# Pairing a Small Binder with a Thioesterase Strand

At the end of one strand on this bacterial thioesterase sits a tyrosine, a broad aromatic ring with a hydroxyl at its tip. It offers a binder a greasy face to cover and, through its backbone, a place to continue a sheet. Thioesterases are enzymes that cut thioester bonds, but the concern here is only the surface around that tyrosine and what a 67-residue minibinder can do with it.

The structures and binding effects described here are plausible, but all of them are computed and none was measured.

Target sequence: MAKIAIRGYHLDAYQHVNNARYLEFLEEARWQYFDNISNAAYQELGISFFIVNININYRLPATLGDVIEIKTEVGKIGNTSMTFNQKIVLDGTDKLICDAAITFVILDQKTEKPIKIDDKVKSLLLKEIAK

Starting design: SERILSITITEDPDADPNPYADPSKSFRSMVEAMDEVHRRLPRLPDESDLKIRAGGFLFLFRVRREN

The two are predicted to dock like this:
Amino acid sequence: MAKIAIRGYHLDAYQHVNNARYLEFLEEARWQYFDNISNAAYQELGISFFIVNININYRLPATLGDVIEIKTEVGKIGNTSMTFNQKIVLDGTDKLICDAAITFVILDQKTEKPIKIDDKVKSLLLKEIAK
Amino acid sequence: SERILSITITEDPDADPNPYADPSKSFRSMVEAMDEVHRRLPRLPDESDLKIRAGGFLFLFRVRREN
């Protein structure tokens, strides 16, 4: 799970985290979800991920000195698409600052066409890859 | 004050097709769209939905006026 300390350079004129900054926090957390081992396995399979939709909901503002925690989990897995569900809470609490759904289409790197999410891809998405 | 409740970001269906469009790379365009939202806010109802097109993306904002 990713944790971020809110600094002055994150803030807008209203002393709240700029809403666009949350896109960056969510992306970093997804990179941490896809560790180096998982990323190499995706390259060997010849697949790539293309984001087709982002929905972000702003519940409570984050302010200077807050520590936030980003929780990332796999949501719906469809035939050719999947969703990451992400939540940002104030660290050590259940206070929901932001939640988001990020929808990807999974593509064959060579053809750039959607592929069926088979058991190999699904196992990688769920981090159930080889020991 | 005014508050953005949610944003949905997709490729703009009315723009010319862009095979390299990626909503996760919309940061700069999102900032531009938010500026447009703030320019419109003084005349909006208490709760409004706004469509703003920027950089080949479609931004759907839900906003609320706060007392």

The tyrosine is the target's Y58. In the starting design, four binder residues met it: R3 hydrogen-bonded to its backbone, L5 paired with it backbone to backbone, and I4 and I7 covered its side chain. The binder's first strand ran on along the target's strand, with I7 pairing with I56 and I9 with I54. Between them, S6 lay against N57, T8 hydrogen-bonded to N55, and T10 rested on N53.

The binder's first helix covered a second patch. There P23 sat on the target's I51 and I54, K25 formed a salt bridge with E27, F27 lay against A20 and E24, and M30 nestled among N19, A20 and L23. This was the first baseline.

## M34L

When M34L was introduced into the baseline, predicted binding to the target was greatly weakened. M34 sits on the binder's first helix, where it made only slight contact with the target's N18, N19 and A20. Leucine rested more firmly on N19 and A20, and elsewhere I7 gained contact with I56 and Y20 with F50. Both side chains are nonpolar, and the contacts grew, so they do not explain the drop. The baseline stayed as it was.

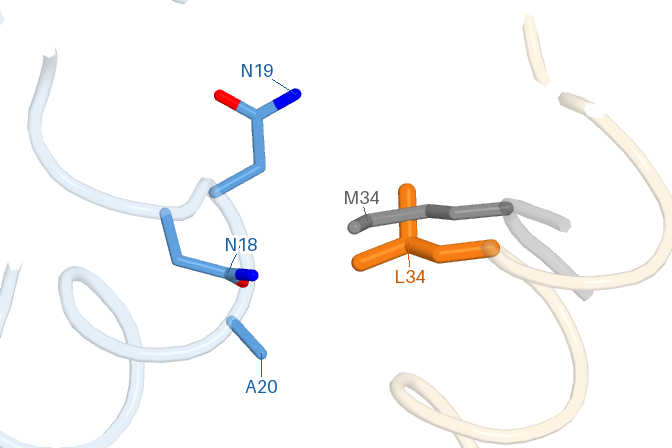
M34L beside the target's N18, N19 and A20, with the old side chain in gray, the new one in orange and the target's residues in blue. Only one of the repeated predictions is pictured each time, with dashes for its possible hydrogen bonds; only those that persist from model to model count as bonds in the text.

## M30Q

Where M30Q was made, the binder's predicted affinity slipped. M30 lies one helical turn before M34, and its flexible, nonpolar side chain had packed against the target's N19, A20 and L23. Glutamine kept only A20. A polar amide is probably a poorer partner than methionine for a patch that includes alanine and leucine. The baseline was kept.

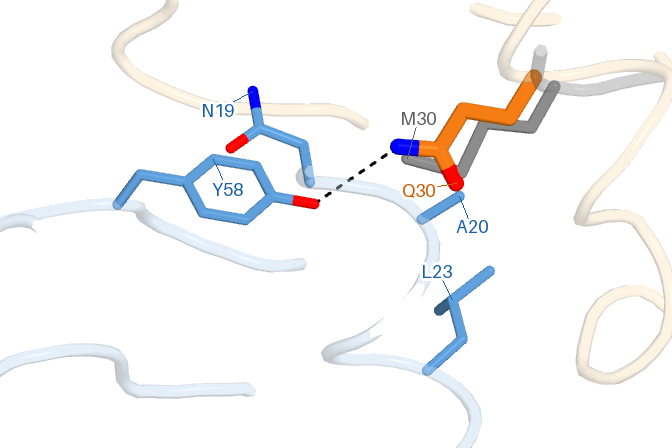
M30Q on the binder's helix, near the target's N19, A20, L23 and Y58.

## F27N

As for F27N, the binder was expected to end up binding about as well as before. F27, near the start of the same helix, had laid its ring against the target's A20 and E24. Asparagine made a different set of contacts: hydrogen bonds to the backbone of A20 and to E24, plus packing on L23. The near-tie suggests that this spot did not depend on an aromatic ring. With no gain, the mutation was not carried forward.

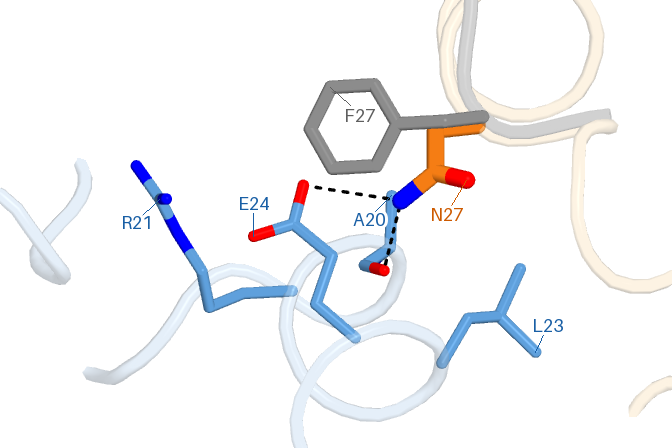
F27N facing the target's A20, R21, L23 and E24.

## M34H

The M34H variant's predicted affinity for the target decreased. Methionine's light contacts with the target's N18, N19 and A20 shrank to a slight touch on N19. Histidine's more polar ring may suit the alanine less well, but leucine had gained contact at this position and still fared badly, so contact alone does not settle what M34 was doing. The baseline remained in place.

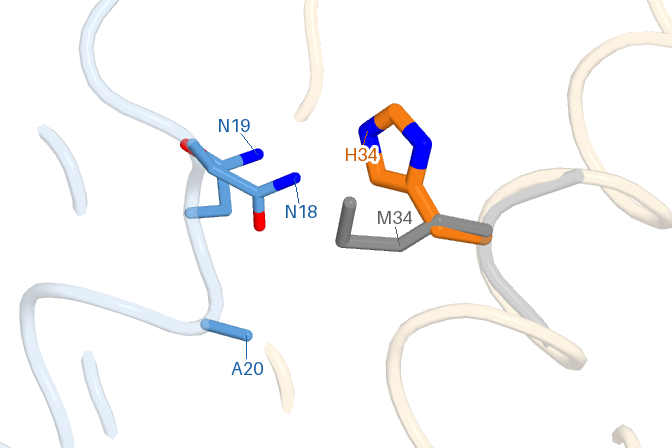
M34H near the target's N18, N19 and A20.

## S6Y, P23S, S26W and M30F

When S6Y, P23S, S26W and M30F were introduced into the baseline together, predicted binding was greatly weakened. The four had different roles: S6 lay against the target's N57 from the strand, P23 covered I51 and I54 from the start of the helix, S26 just reached L23, and M30 packed on N19, A20 and L23. The model found no dependable placement for this mutant, so its new contacts cannot be read. Three bulky aromatic rings arriving at once may have been hard to fit, but the mutations cannot be judged separately. None was kept.

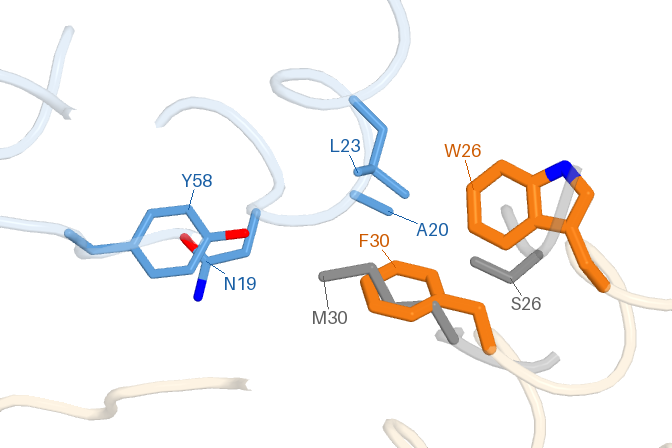
M30F and S26W, with the variant laid onto the earlier design's pose, near the target's N19, A20, L23 and Y58.

## S6M

Where S6M was made, the binder's affinity was predicted to fall sharply. S6 sits on the binder's first strand, and its small, polar side chain had rested against the target's N57. With methionine there, the model again gave no trustworthy arrangement. A longer, nonpolar side chain is probably a poor match for a polar asparagine, and here the mutation stood alone, so the predicted loss belongs to it. The baseline kept its serine.

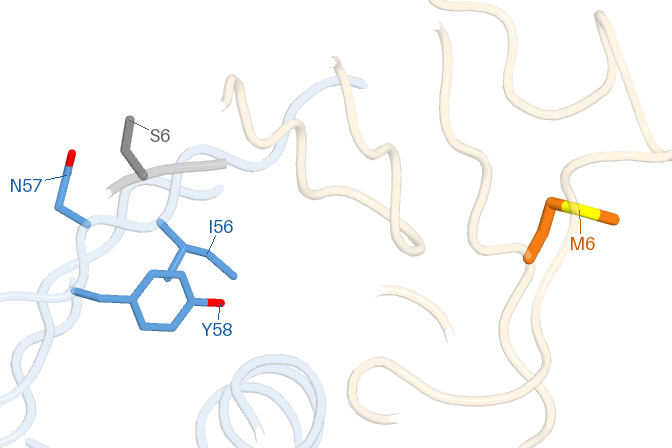
S6M, with the variant laid onto the earlier design's pose, beside the target's I56, N57 and Y58.

## S24E, S26A, E32A and E66R

As for S24E, S26A, E32A and E66R, the binder was predicted to end up binding worse. S24 had brushed the target's E27, R30, I51 and I54, and S26 had brushed L23; both lost those touches. E32, on the helix, and E66, on the binder's third strand, had no steady contact before or after. Elsewhere, P23 lost I51, while the binder's N18 gained F50 and its Y20 gained I51. One possible cost is S24E's negative charge in the neighborhood of the target's E27, but the set does not isolate it. The baseline was unchanged.

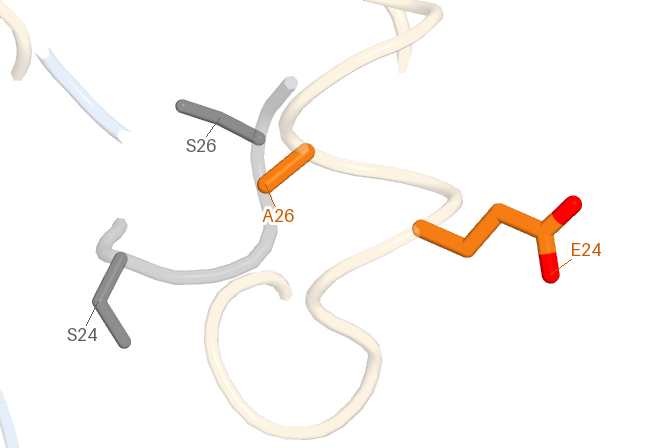
S24E and S26A, with the old binder laid onto the new pose; no target residue is close enough to be drawn.

## F27W

The F27W variant's affinity for the target was, by prediction, maintained. Tryptophan is larger than phenylalanine and also aromatic, yet it made only light contact with the target's A20 and L23, where phenylalanine had packed on A20 and E24. Asparagine had also left the prediction about level, so this position appears tolerant of quite different side chains. F27 stayed in the baseline.

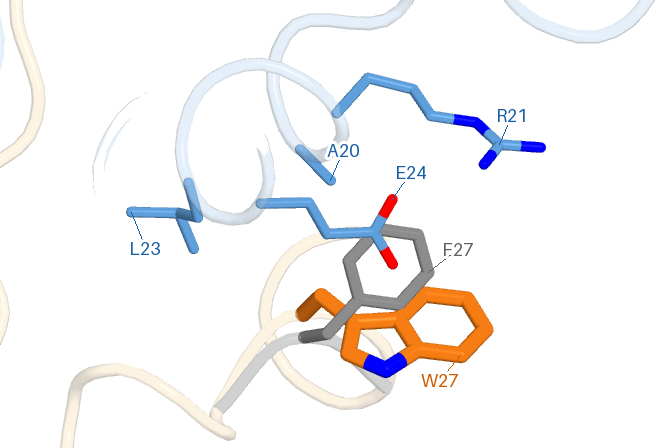
F27W near the target's A20, R21, L23 and E24.

## R3E, I7N, T8R and F27Y

When R3E, I7N, T8R and F27Y were introduced into the baseline, binding was predicted to weaken greatly. Three of these positions belong to the stretch that runs along the target's strand. R3 had hydrogen-bonded to the backbone of Y58 and R59, I7 had covered Y58 while pairing with I56, and T8 had hydrogen-bonded to N55. F27 had packed on A20 and E24. No reliable placement emerged for the mutant. Putting a polar asparagine where isoleucine had covered an aromatic ring may have contributed, but the blame cannot be divided among the four. The baseline stood.

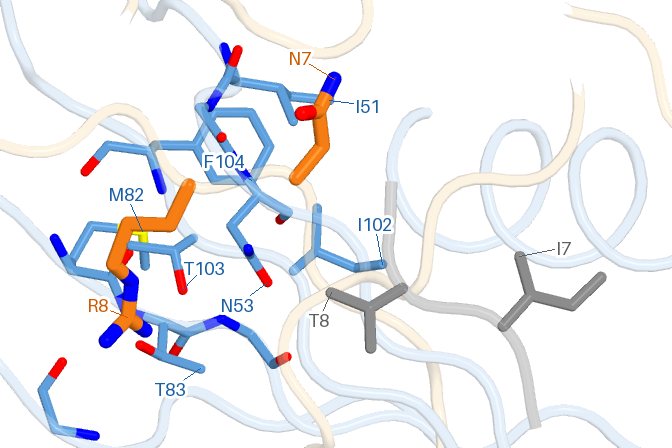
I7N and T8R, with the variant laid onto the earlier design's pose, among target residues including I51, V52, N53 and F104.

## F27I

Where F27I was made, the binder's predicted affinity was preserved. Isoleucine has no aromatic ring, but it is nonpolar, and it packed on the target's L23 and E24 in place of A20 and E24. This was a third single mutation at F27 with little predicted effect, again consistent with a position that does not insist on one kind of side chain. The baseline did not change.

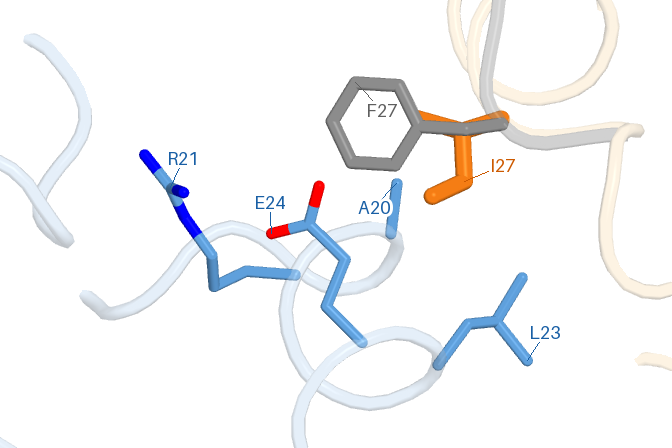
F27I facing the target's A20, R21, L23 and E24.

## I7R, A21G, K25I and F27Q

As for I7R, A21G, K25I and F27Q, the binder was expected to end up binding far worse. I7 had covered the target's Y58 and paired with I56. A21, in the loop before the helix, had just touched F50. K25 had formed a salt bridge with E27, and F27 had packed on A20 and E24. The model could not settle on where this mutant sits. K25I removed the positive charge that had paired with E27, which is a likely cost, though its share is unknown. The earlier baseline carried on.

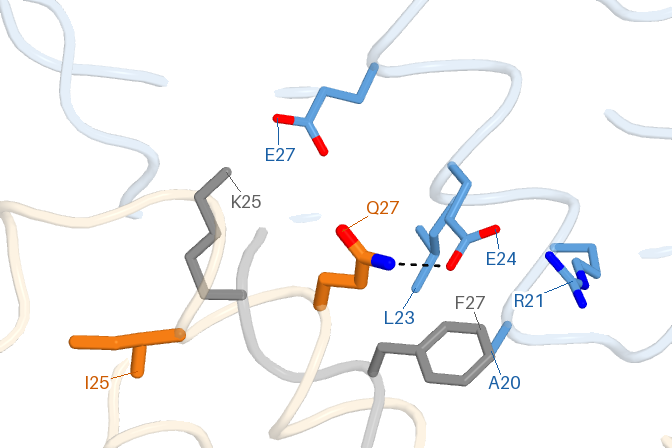
F27Q and K25I near the target's A20, R21, L23, E24 and E27.

## S6L, T8Y, P23N and S24A

The affinity of the variant carrying S6L, T8Y, P23N and S24A was predicted to decrease sharply. On the strand, S6 had lain against the target's N57 and T8 had hydrogen-bonded to N55. On the helix, P23 had packed on I51 and I54, with S24 lightly touching the same two residues along with E27 and R30. No dependable arrangement came out for the mutant. S6L again set a larger, nonpolar side chain where serine had met N57, as S6M had done alone, so it is a reasonable suspect, but not a proven one. The mutations were dropped.

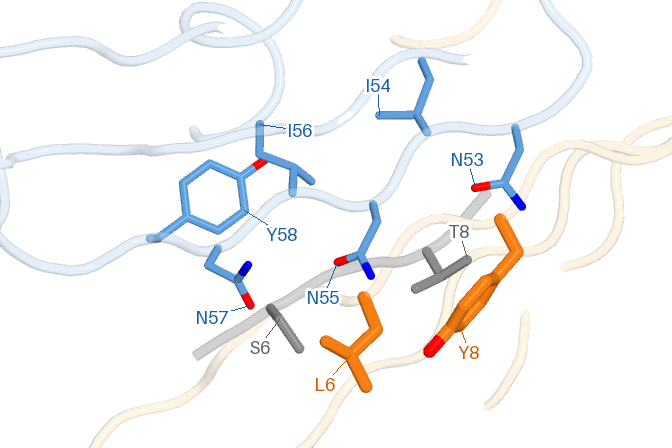
S6L and T8Y along the target's strand, from N53 to Y58.

## S6V, T10D, A21W and M34L

When S6V, T10D, A21W and M34L were introduced into the baseline, predicted binding was greatly weakened. S6 had rested on the target's N57, T10 on N53, A21 lightly on F50, and M34 lightly on N18, N19 and A20. The mutant's placement was too uncertain to interpret. Two of its members had unfavorable precedents: M34L had fared badly alone, and S6V again exchanged a polar serine for a larger, nonpolar residue. How much each contributed remains open. The baseline held.

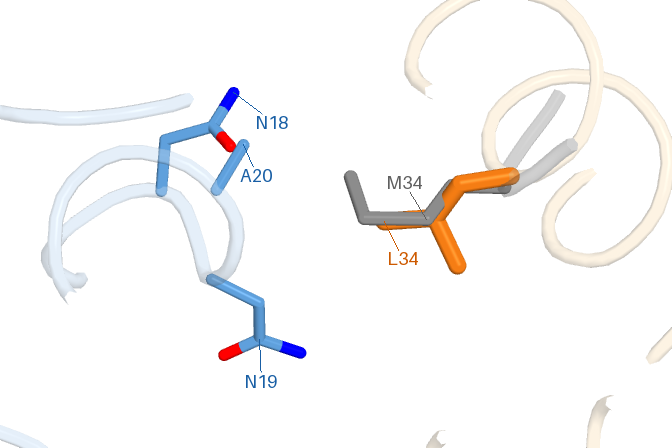
M34L, with the variant laid onto the earlier design's pose, beside the target's N18, N19 and A20.

## S26Q

Where S26Q was made, the binder's predicted affinity climbed by a large margin. S26, on the helix, had only grazed the target's L23. Glutamine packed on F50 and I51, and its side chain hydrogen-bonded to the backbone of I51. The longer polar side chain probably helped by adding a hydrogen bond that serine had not made.

The whole binder also shifted. S6 now hydrogen-bonded to the target's N57, L5 packed on Y58, and I4 moved from Y58 to R59, while R3 lost its hydrogen bond to the backbone of R59. S26Q became the new baseline.

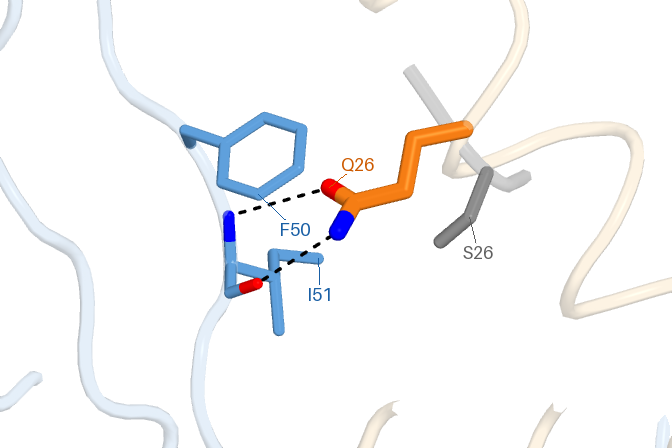
S26Q, with the old binder laid onto the new pose, beside the target's F50 and I51.

## E2I

As for E2I, made on the S26Q baseline, the binder was predicted to end up binding far worse. E2 sits in the loop leading into the first strand, where it had packed on the target's L60. Isoleucine found no steady contact. The binder shifted again: I4 returned to Y58, R3 regained the backbone of R59, L5 lost its packing on Y58, and S6 rested on N57 without its hydrogen bond. Losing that bond may be part of the cost, but the contacts do not show why a nonpolar residue failed to stay near a leucine. S26Q remained the baseline.

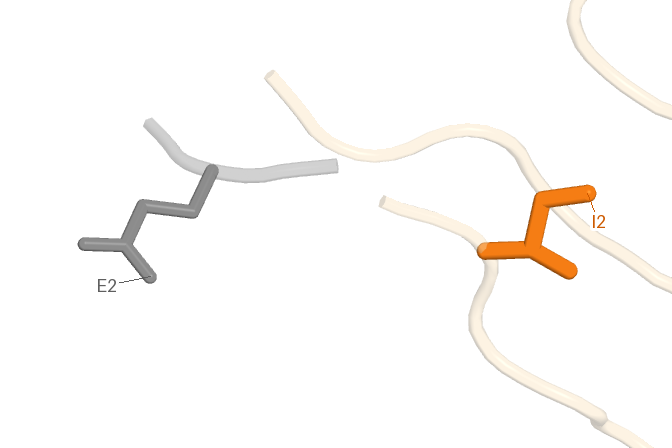
E2I, with the old binder laid onto the new pose; no target residue is close enough to be drawn.

## E11Y, A21K, M34L and R65W

The affinity of the variant carrying E11Y, A21K, M34L and R65W was predicted to increase plainly over the S26Q baseline. E11, at the end of the binder's first strand, had packed on the target's F50. Tyrosine packed on F50 and V52 and paired backbone to backbone with V52. In the loop, A21 had made no steady contact, whereas lysine formed a salt bridge with E112. M34 and its leucine replacement both packed on N19, A20 and L23, and position 65, on the third strand, touched nothing steadily either way.

Nearby, Y20 gained F50 and L107, and T10 exchanged packing on N53 for a hydrogen bond. I9 lost L23, and Q26 lost its packing on I51. The added aromatic contact and the new pairing of opposite charges are the likeliest contributors, though the four mutations were never separated. This mutant became the baseline.

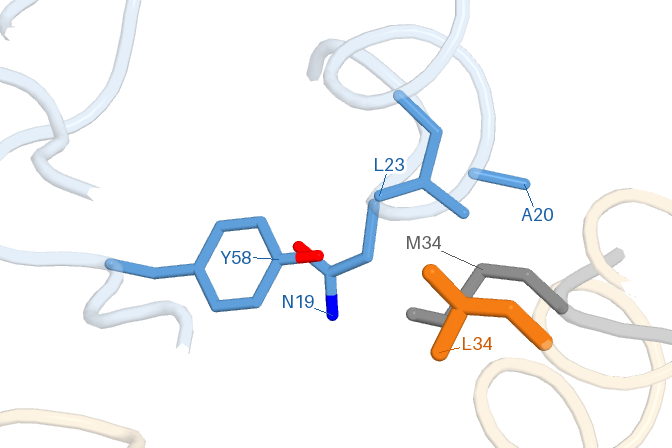
M34L near the target's N19, A20, L23 and Y58.

## The best design

The last mutant was the best overall, with a predicted affinity far above that of the starting design. It carries S26Q, E11Y, A21K, M34L and R65W.

Final design: SERILSITITYDPDADPNPYKDPSKQFRSMVEALDEVHRRLPRLPDESDLKIRAGGFLFLFRVRWEN

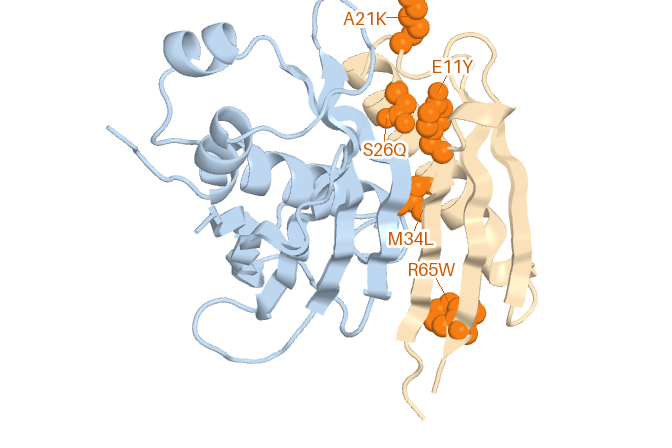
The whole final complex, with the target in pale blue, the binder in pale orange and the side chains that differ from the start shown as orange spheres.

## What this target wants from a binder

The predictions favor a strand that pairs with the target's own, from V52 to Y58. In the final design, L5, I7, I9 and Y11 do this through their backbones, and nonpolar side chains at 5 and 7 cover Y58. Position 6 wants to stay a small, polar serine facing N57: methionine alone was predicted to be very costly, and every mutant with a larger residue there fared far worse.

F50 rewards company. Y11, Y20, P23 and Q26 all pack on it in the final model. Glutamine at 26 has the clearest support, since it was tested alone and its side chain also hydrogen-bonds to the backbone of I51. Tyrosine at 11 and a positive charge at 21, facing E112, look promising, but they arrived together.

On the helix, position 30 favors nonpolar methionine over glutamine. Position 27 is forgiving: asparagine, tryptophan and isoleucine each left the prediction about level. Position 34 depends on its surroundings, because leucine was costly alone in the starting design yet belonged to the best one. At position 2, the predictions favor keeping glutamate over isoleucine.

The things to avoid, then, are bulk at position 6, lost polar contacts along the strand, and several changes at once to residues that already hold the interface.